# Editing an antibody against a PH domain-containing protein

How can an antibody grip a surface where oily side chains lie among charged ones? This mostly helical site on a PH domain-containing protein poses that problem: covering its hydrophobic patches can also strip water from polar groups, which then need new partners. All structures and outcomes here are computed, and none has been checked by experiment.

Target: MAKKKKSEVDPDEAALIEWCVAVEELLVQAGASRDEAQEHIEEQAEWFTDLFYEGLTPEEAAKAALN

Starting antibody Fv: VH: EVQLVESGGGLVQPGGSLRLSCAASGFTFSIYAMNWVRQAPGKGLEWVGEIQPKPYGYTTHYAESVKGRFTISRDDSKNSLYLQMNSLKTEDTAVYYCARLGGGGSSSLSPEVGESPWGQGTTVTVSS VL: DIVMTQTPLSLSVTPGQPASISCKSSQSLEKGPLFTFLNWVLQKPGQSPQRLIYEASNRDSGVPDRFSGSGSGTDFTLKISRVEAEDVGVYYCMQELRLVTFGQGTKLEIK

Structure prediction before any mutation:
Amino acid sequence: MAKKKKSEVDPDEAALIEWCVAVEELLVQAGASRDEAQEHIEEQAEWFTDLFYEGLTPEEAAKAALN
Amino acid sequence: EVQLVESGGGLVQPGGSLRLSCAASGFTFSIYAMNWVRQAPGKGLEWVGEIQPKPYGYTTHYAESVKGRFTISRDDSKNSLYLQMNSLKTEDTAVYYCARLGGGGSSSLSPEVGESPWGQGTTVTVSS
Amino acid sequence: DIVMTQTPLSLSVTPGQPASISCKSSQSLEKGPLFTFLNWVLQKPGQSPQRLIYEASNRDSGVPDRFSGSGSGTDFTLKISRVEAEDVGVYYCMQELRLVTFGQGTKLEIK
């Protein structure tokens, strides 16, 4: 989703957002409702952020969350 | 280099207790679930249990054969995994491995992310 | 618990010939269209186990391309197109969808 902000968007923040959107979609494809997937990512936001900076793909992160 | 190194194995009498340790290095230990797997002499692999990372409350799960007798814990500040074994039986005789199970997929930034490392194992012998 | 059944339990193969190992699970190991929680693990004589294949068909780094995994749902196969001496060991299938369960293992020998 394009942001409406006039302020600069950090390229890493934009990449993290895109990555999290991909994770959400994979959780939905695996059977979660959209609301459940979003809530899970938000409740565990620090963990997902750690996974992103460690270099996991959205697929690897979704798989780890499904275990 | 990703490494898992078990220690603490030895000879113990039935009914005794023993605590195993696993030292992790070369990866960010705190974000992964960790597992114990054992192998009795001449037998196949048997999952013992797991402990999840902090965001999932360090929740543990155990194979039925050890539930109530074994306790898995971790200390993320020391990159260490532990197995406390109580009320040991002769059928608990095995090589015990710590392992990071799961994972997979390629990562060009951190190749260790896709690994599934196992330690070299530590031997526990429960005998009269 | 998810039960994993391997066949055969022992396999003796002439060098250069193919080998095939079957693994069946008591429940589907699929979660959505993208995730299959089935791995193959090899334990060579005197060594710790090492993973060969993750998600049914993906080779780990360093695994020769003569190894291939296939299957879906409850039925999975590991194939070695041309068996070599260094392939000797015990092969386990392993599920990680609900906790973890190993098959009984298939011992591969050279004859």

Numbering is sequential along each chain. Binder residues carry VH or VL, and unprefixed residues belong to the target.

## VL P33R and VL E96A

Would these edits help or hurt the starting design's interaction with the target?

Result: Hurt, and badly, in the prediction. VL P33 originally rests against Q29, while VL E96 forms a salt bridge with K63 and a backbone hydrogen bond to N67. The variant cannot be placed reliably, but losing the charge pair is a plausible cause.

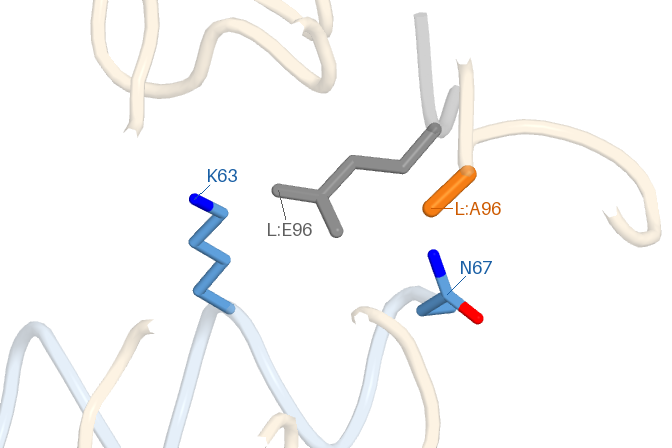
VL E96A beside target K63 and N67, with the old side chain gray, the new one orange and target residues blue. In every panel, a dashed line is a polar contact in that particular model; only those that persist from model to model count as bonds in the text.

## VH I31Y, VH Y56F and VH S107D

Is this trio a good or bad idea for binding?

Result: Bad; predicted binding drops sharply, and no dependable pose emerges. Tyrosine may crowd the space VH I31 fills among W47, D50, L51 and E54. The other edits disturb hydrogen-bonding residues: VH Y56 bonds to H40, and VH S107 to the G55 backbone.

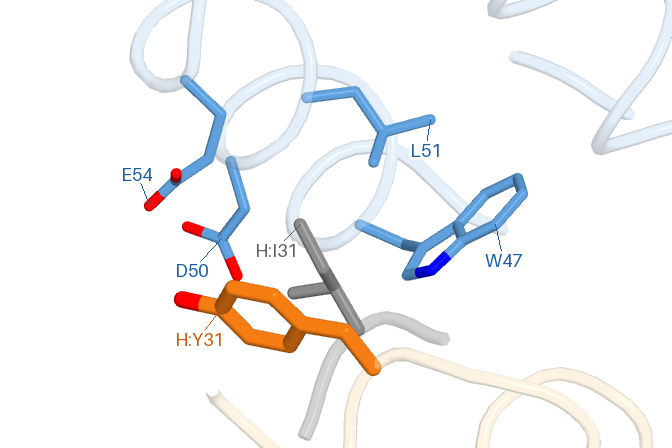
VH I31Y with target W47, D50, L51 and E54.

## VH T28H and VH A33Q

What does this pair do to affinity?

Result: Raises it, by prediction. Like threonine, VH H28 lies against E54 and hydrogen-bonds to it. VH Q33 grazes N67, where alanine has no steady contact, and VL K31 loses touch with L66. These small shifts do not clearly explain the gain. Both edits carry forward in the best design so far.

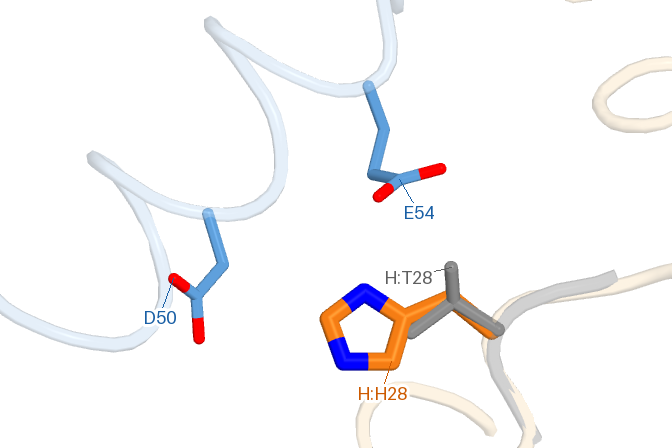
VH T28H with target D50 and E54.

## VH P55N and VH Y56N

Would two asparagines in CDR-H2 help or hurt?

Result: Neither, really; modelled binding holds steady, and the edits are not kept. VH Y56 gives up its hydrogen bond to H40 and its packing against H40, Q44 and W47. Both asparagines hydrogen-bond to Q44, which may compensate.

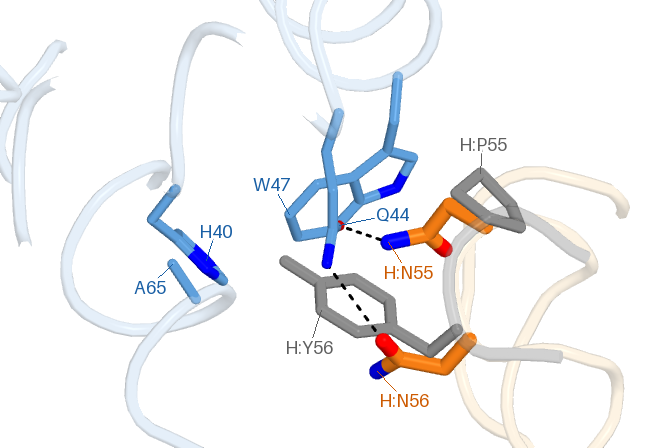
VH P55N and VH Y56N with target H40, Q44 and W47.

## VH I31L, VH P55S and VH G114A

Good idea or bad idea for binding?

Result: Good; predicted affinity rises greatly. VH S55 retains proline's backbone hydrogen bond to Q44 and its contact with W47, and adds a hydrogen bond to Q44, whose amide suits a hydroxyl partner. VH L31 keeps the backbone bond to W47 and stays against D50, L51 and E54, but no longer packs with W47. VH A114 has no steady contact, and VH S107 loses its bond to G55. All three edits join the best design so far.

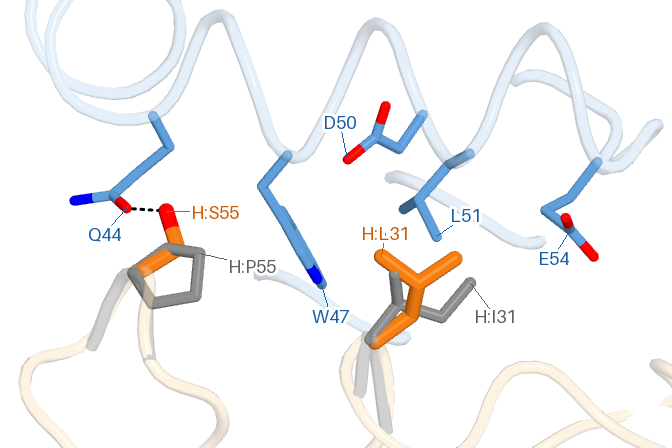
VH I31L and VH P55S with target Q44, W47, D50, L51 and E54.

## VH L31I and VH S55P

What does reversing these two edits do to affinity?

Result: Reduces it, in the model. VH I31 regains packing with W47, while VH P55 lacks serine's extra bond to Q44. Since VH A114 remains, the leucine and serine appear useful as a pair, though their separate shares are unknown.

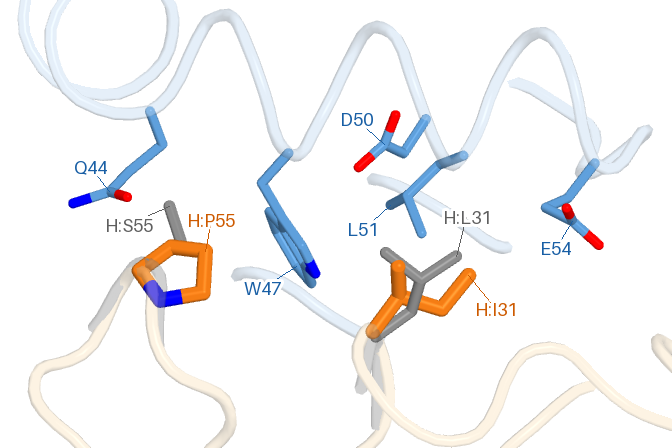
VH L31I and VH S55P with target Q44, W47, D50, L51 and E54.

## VH S106R, VL P33S and VL E55D

Would this combination help or hurt?

Result: It is expected to hurt. VH S106 in CDR-H3 hydrogen-bonds to E60 through backbone and side chain, whereas arginine only brushes it despite the complementary charge. VL S33 loses Q29, and VL L34 replaces VL F35 against L26. VL D55 preserves the salt bridge to K63, so the cost may lie with the other edits.

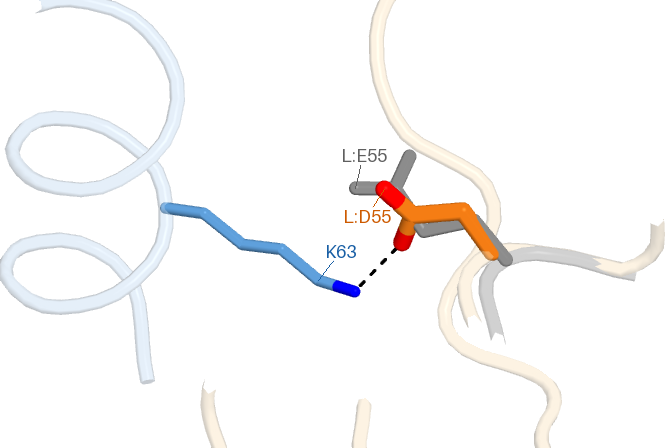
VL E55D with target K63.

## VH S108D and VL F37L

Are these a good or bad idea?

Result: Bad; computed binding falls steeply, with no trustworthy pose. VL F37 lies against K63 and L66, and leucine may not replace its broad ring. VH S108 sits near T57 and E60, where aspartate could meet charge repulsion.

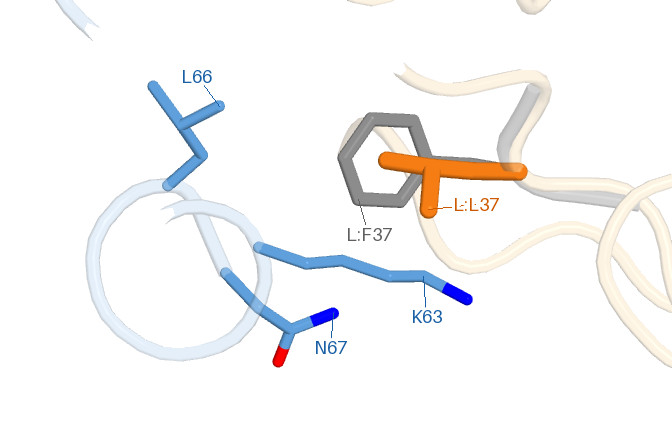
VL F37L laid onto the earlier design's pose, with target K63, L66 and N67.

## VH S106R, VL L34V and VL E96V

What happens to affinity with these edits?

Result: It is predicted to fall a long way, and the bound arrangement is uncertain. VL L34 only skims L26 and Q29, so likelier causes are removing the serine that bonds to E60 and the glutamate that pairs with K63.

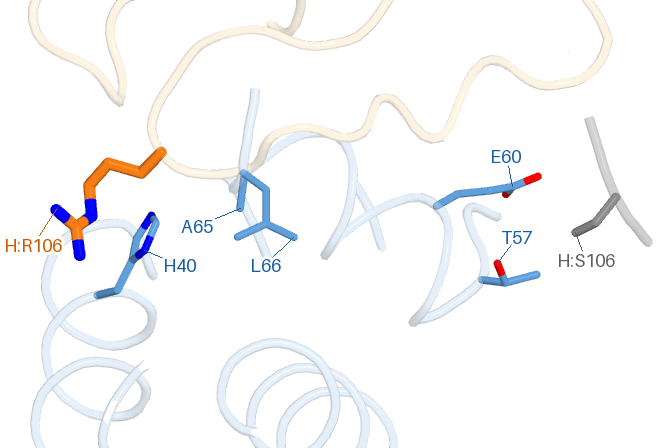
VH S106R laid onto the earlier design's pose, with target residues including T57 and E60.

## VH L109P, VL G32E and VL E96L

Would these help or hurt the interaction?

Result: Hurt severely, the model suggests. VL L96 keeps the backbone bond to N67 but cannot form a salt bridge with K63. VH P109 and VL E32 make only glancing contacts. CDR-L1 also shifts: VL L34 gains L26 and Q29, while VL P33 loses Q29, VL F35 loses L26 and VL F37 loses L66. Both charge and packing may contribute.

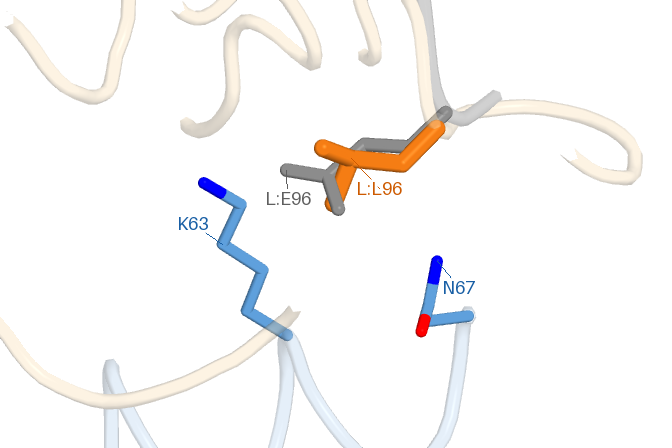
VL E96L with target K63 and N67.

## VH Q33N, VH Y56M and VH S108N

Is this set good or bad for binding?

Result: Bad; expected binding is much weaker. VH M56 touches W47 but lacks tyrosine's contacts with H40 and Q44, including the hydrogen bond. Neither asparagine holds a steady contact, so nothing appears to offset the loss.

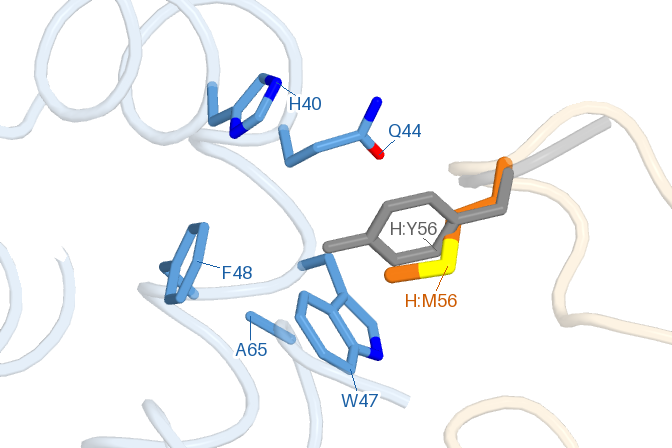
VH Y56M with target H40, Q44 and W47.

## VH S106T, VL G32D and VL L34P

How does affinity respond here?

Result: It drops greatly in the prediction. VH T106 retains a hydroxyl yet loses the hydrogen bonds to E60, perhaps because its branch alters the fit. VL D32 stays peripheral, and VL P34 has no steady contact. VH L109 and VL P33 gain packing, but VL F35 loses L26 and VL F37 loses L66.

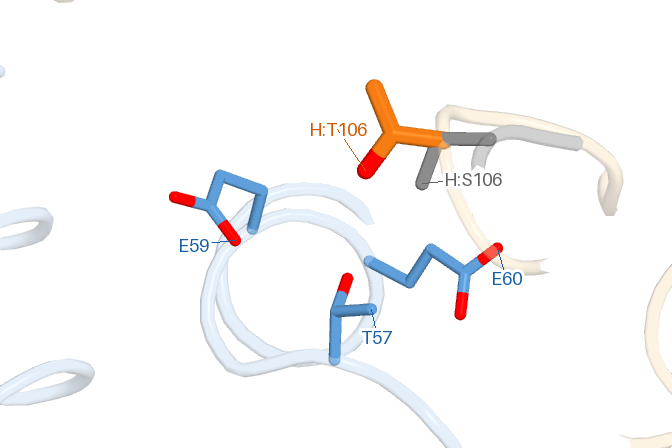
VH S106T with target T57, E59 and E60.

## VH Y56F, VH S108I and VL G32Y

Would these substitutions help or hurt?

Result: Hurt, by a large predicted margin. VH F56 keeps only W47, and VH I108 has no stable partner. VL Y32 meets target A30 and G31, but its bulk may displace its neighbours: VL P33, VL F35 and VL F37 lose Q29, L26 and L66, respectively.

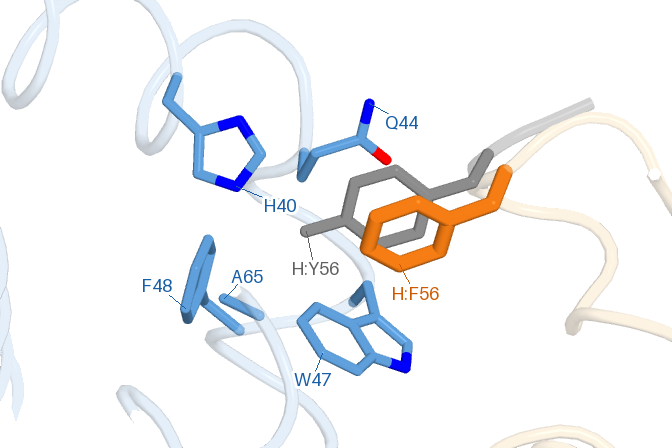
VH Y56F with target H40, Q44 and W47.

## VL F37H and VL E96N

Is this pair a good or bad idea?

Result: Bad; modelled binding weakens greatly, without a reliable pose. Both original residues engage K63. The edits probably weaken its hydrophobic cover while removing a neighbouring negative charge.

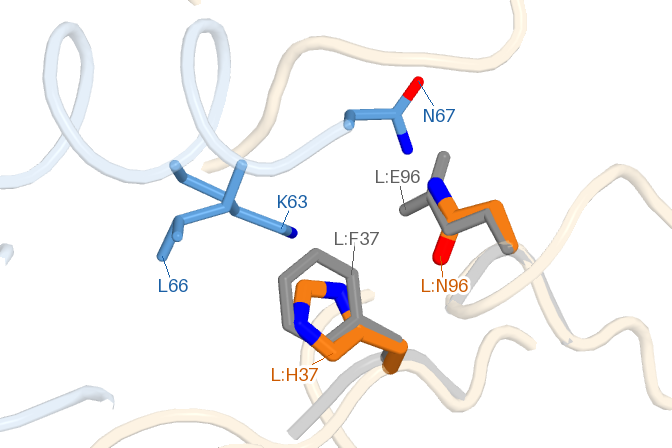
VL F37H and VL E96N laid onto the earlier design's pose, with target K63, L66 and N67.

## VH G105Y and VH V113I

What do these CDR-H3 edits do to affinity?

Result: Reduce it sharply, by prediction. VH G105 lightly touches E60, and VH V113 nestles against L56. Larger residues may crowd the loop, but the variant's placement is too uncertain to tell.

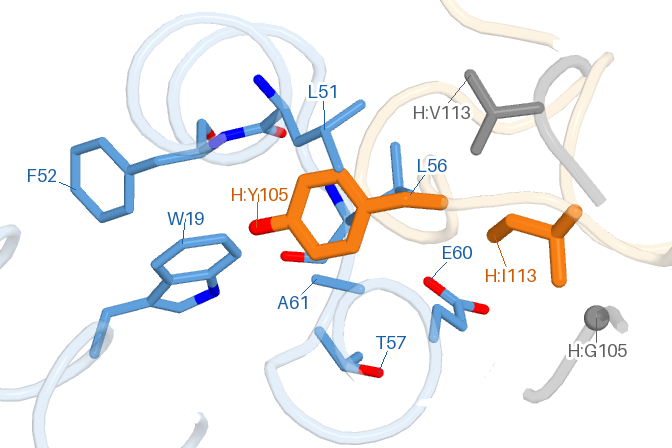
VH G105Y and VH V113I laid onto the earlier design's pose, with target residues including L56 and E60.

## VH Q33Y, VH G105N and VL E55W

Would these larger side chains help or hurt?

Result: They are expected to hurt greatly, and no convincing complex emerges. Tryptophan removes the salt bridge from VL E55 to K63, a plausible cost. The VH edits add bulk near N67 and E60, which could also matter.

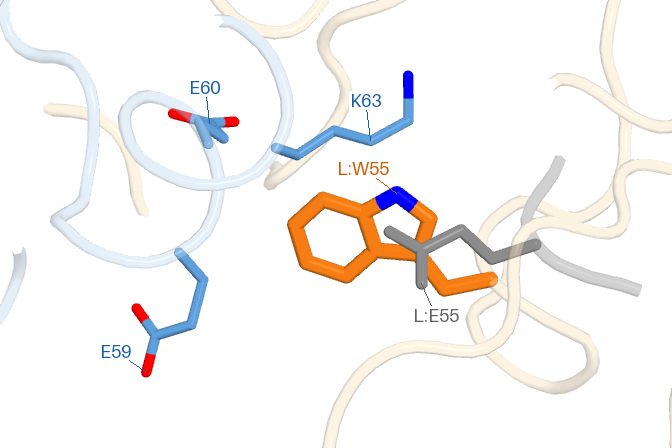
VL E55W with target E59, E60 and K63.

## VH L31I, VH Y56F and VH S107P

Good idea or bad idea for the interaction?

Result: Bad; predicted binding drops. VH F56 stays against H40, Q44 and W47 but lacks the hydrogen bond to H40. VH P107 loses a faint contact with T57. New packing of VH I31 with W47 and VH V113 with E54 apparently fails to compensate.

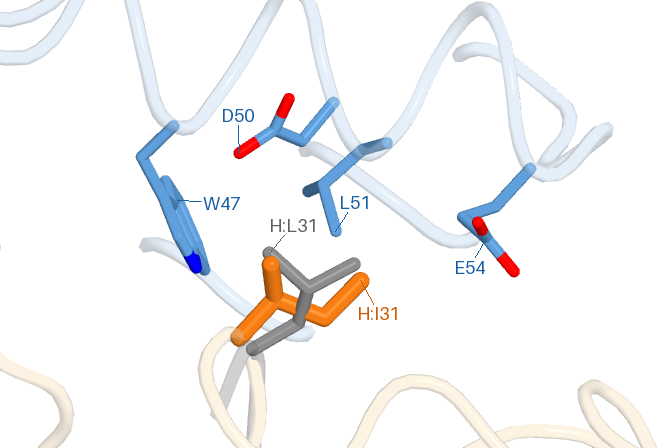
VH L31I with target W47, D50, L51 and E54.

## The overall best design

The best design carries VH T28H, VH I31L, VH A33Q, VH P55S and VH G114A. It is predicted to bind far better than the start, with moderate confidence in its modelled interface.

Sequence: VH: EVQLVESGGGLVQPGGSLRLSCAASGFHFSLYQMNWVRQAPGKGLEWVGEIQPKSYGYTTHYAESVKGRFTISRDDSKNSLYLQMNSLKTEDTAVYYCARLGGGGSSSLSPEVAESPWGQGTTVTVSS VL: DIVMTQTPLSLSVTPGQPASISCKSSQSLEKGPLFTFLNWVLQKPGQSPQRLIYEASNRDSGVPDRFSGSGSGTDFTLKISRVEAEDVGVYYCMQELRLVTFGQGTKLEIK

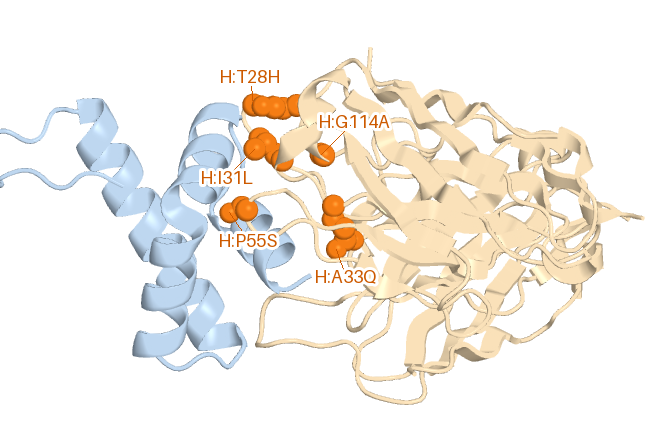
The whole final complex, with the target pale blue, the binder pale orange and side chains that differ from the start as orange spheres.

## What this target wants

The predictions favor surrounding K63 with acids at VL 55 and VL 96 and phenylalanines at VL 35 and VL 37, whose rings also cover L66. They favor leucine at VH 31 beside L51, together with serine at VH 55 bonding to Q44. The preferred interface also has histidine at VH 28 for E54, serine at VH 106 for E60, valine at VH 113 against L56 and proline at VL 33 against Q29. Tyrosine suits VH 56, although paired asparagines at VH 55 and VH 56 do about as well in an earlier background.

The predictions disfavor designs that remove an acid near K63, add bulk at VH 105 or VH 106, or loosen the CDR-L1 aromatic contacts. Because every design changes several residues, these preferences for individual positions remain inferences.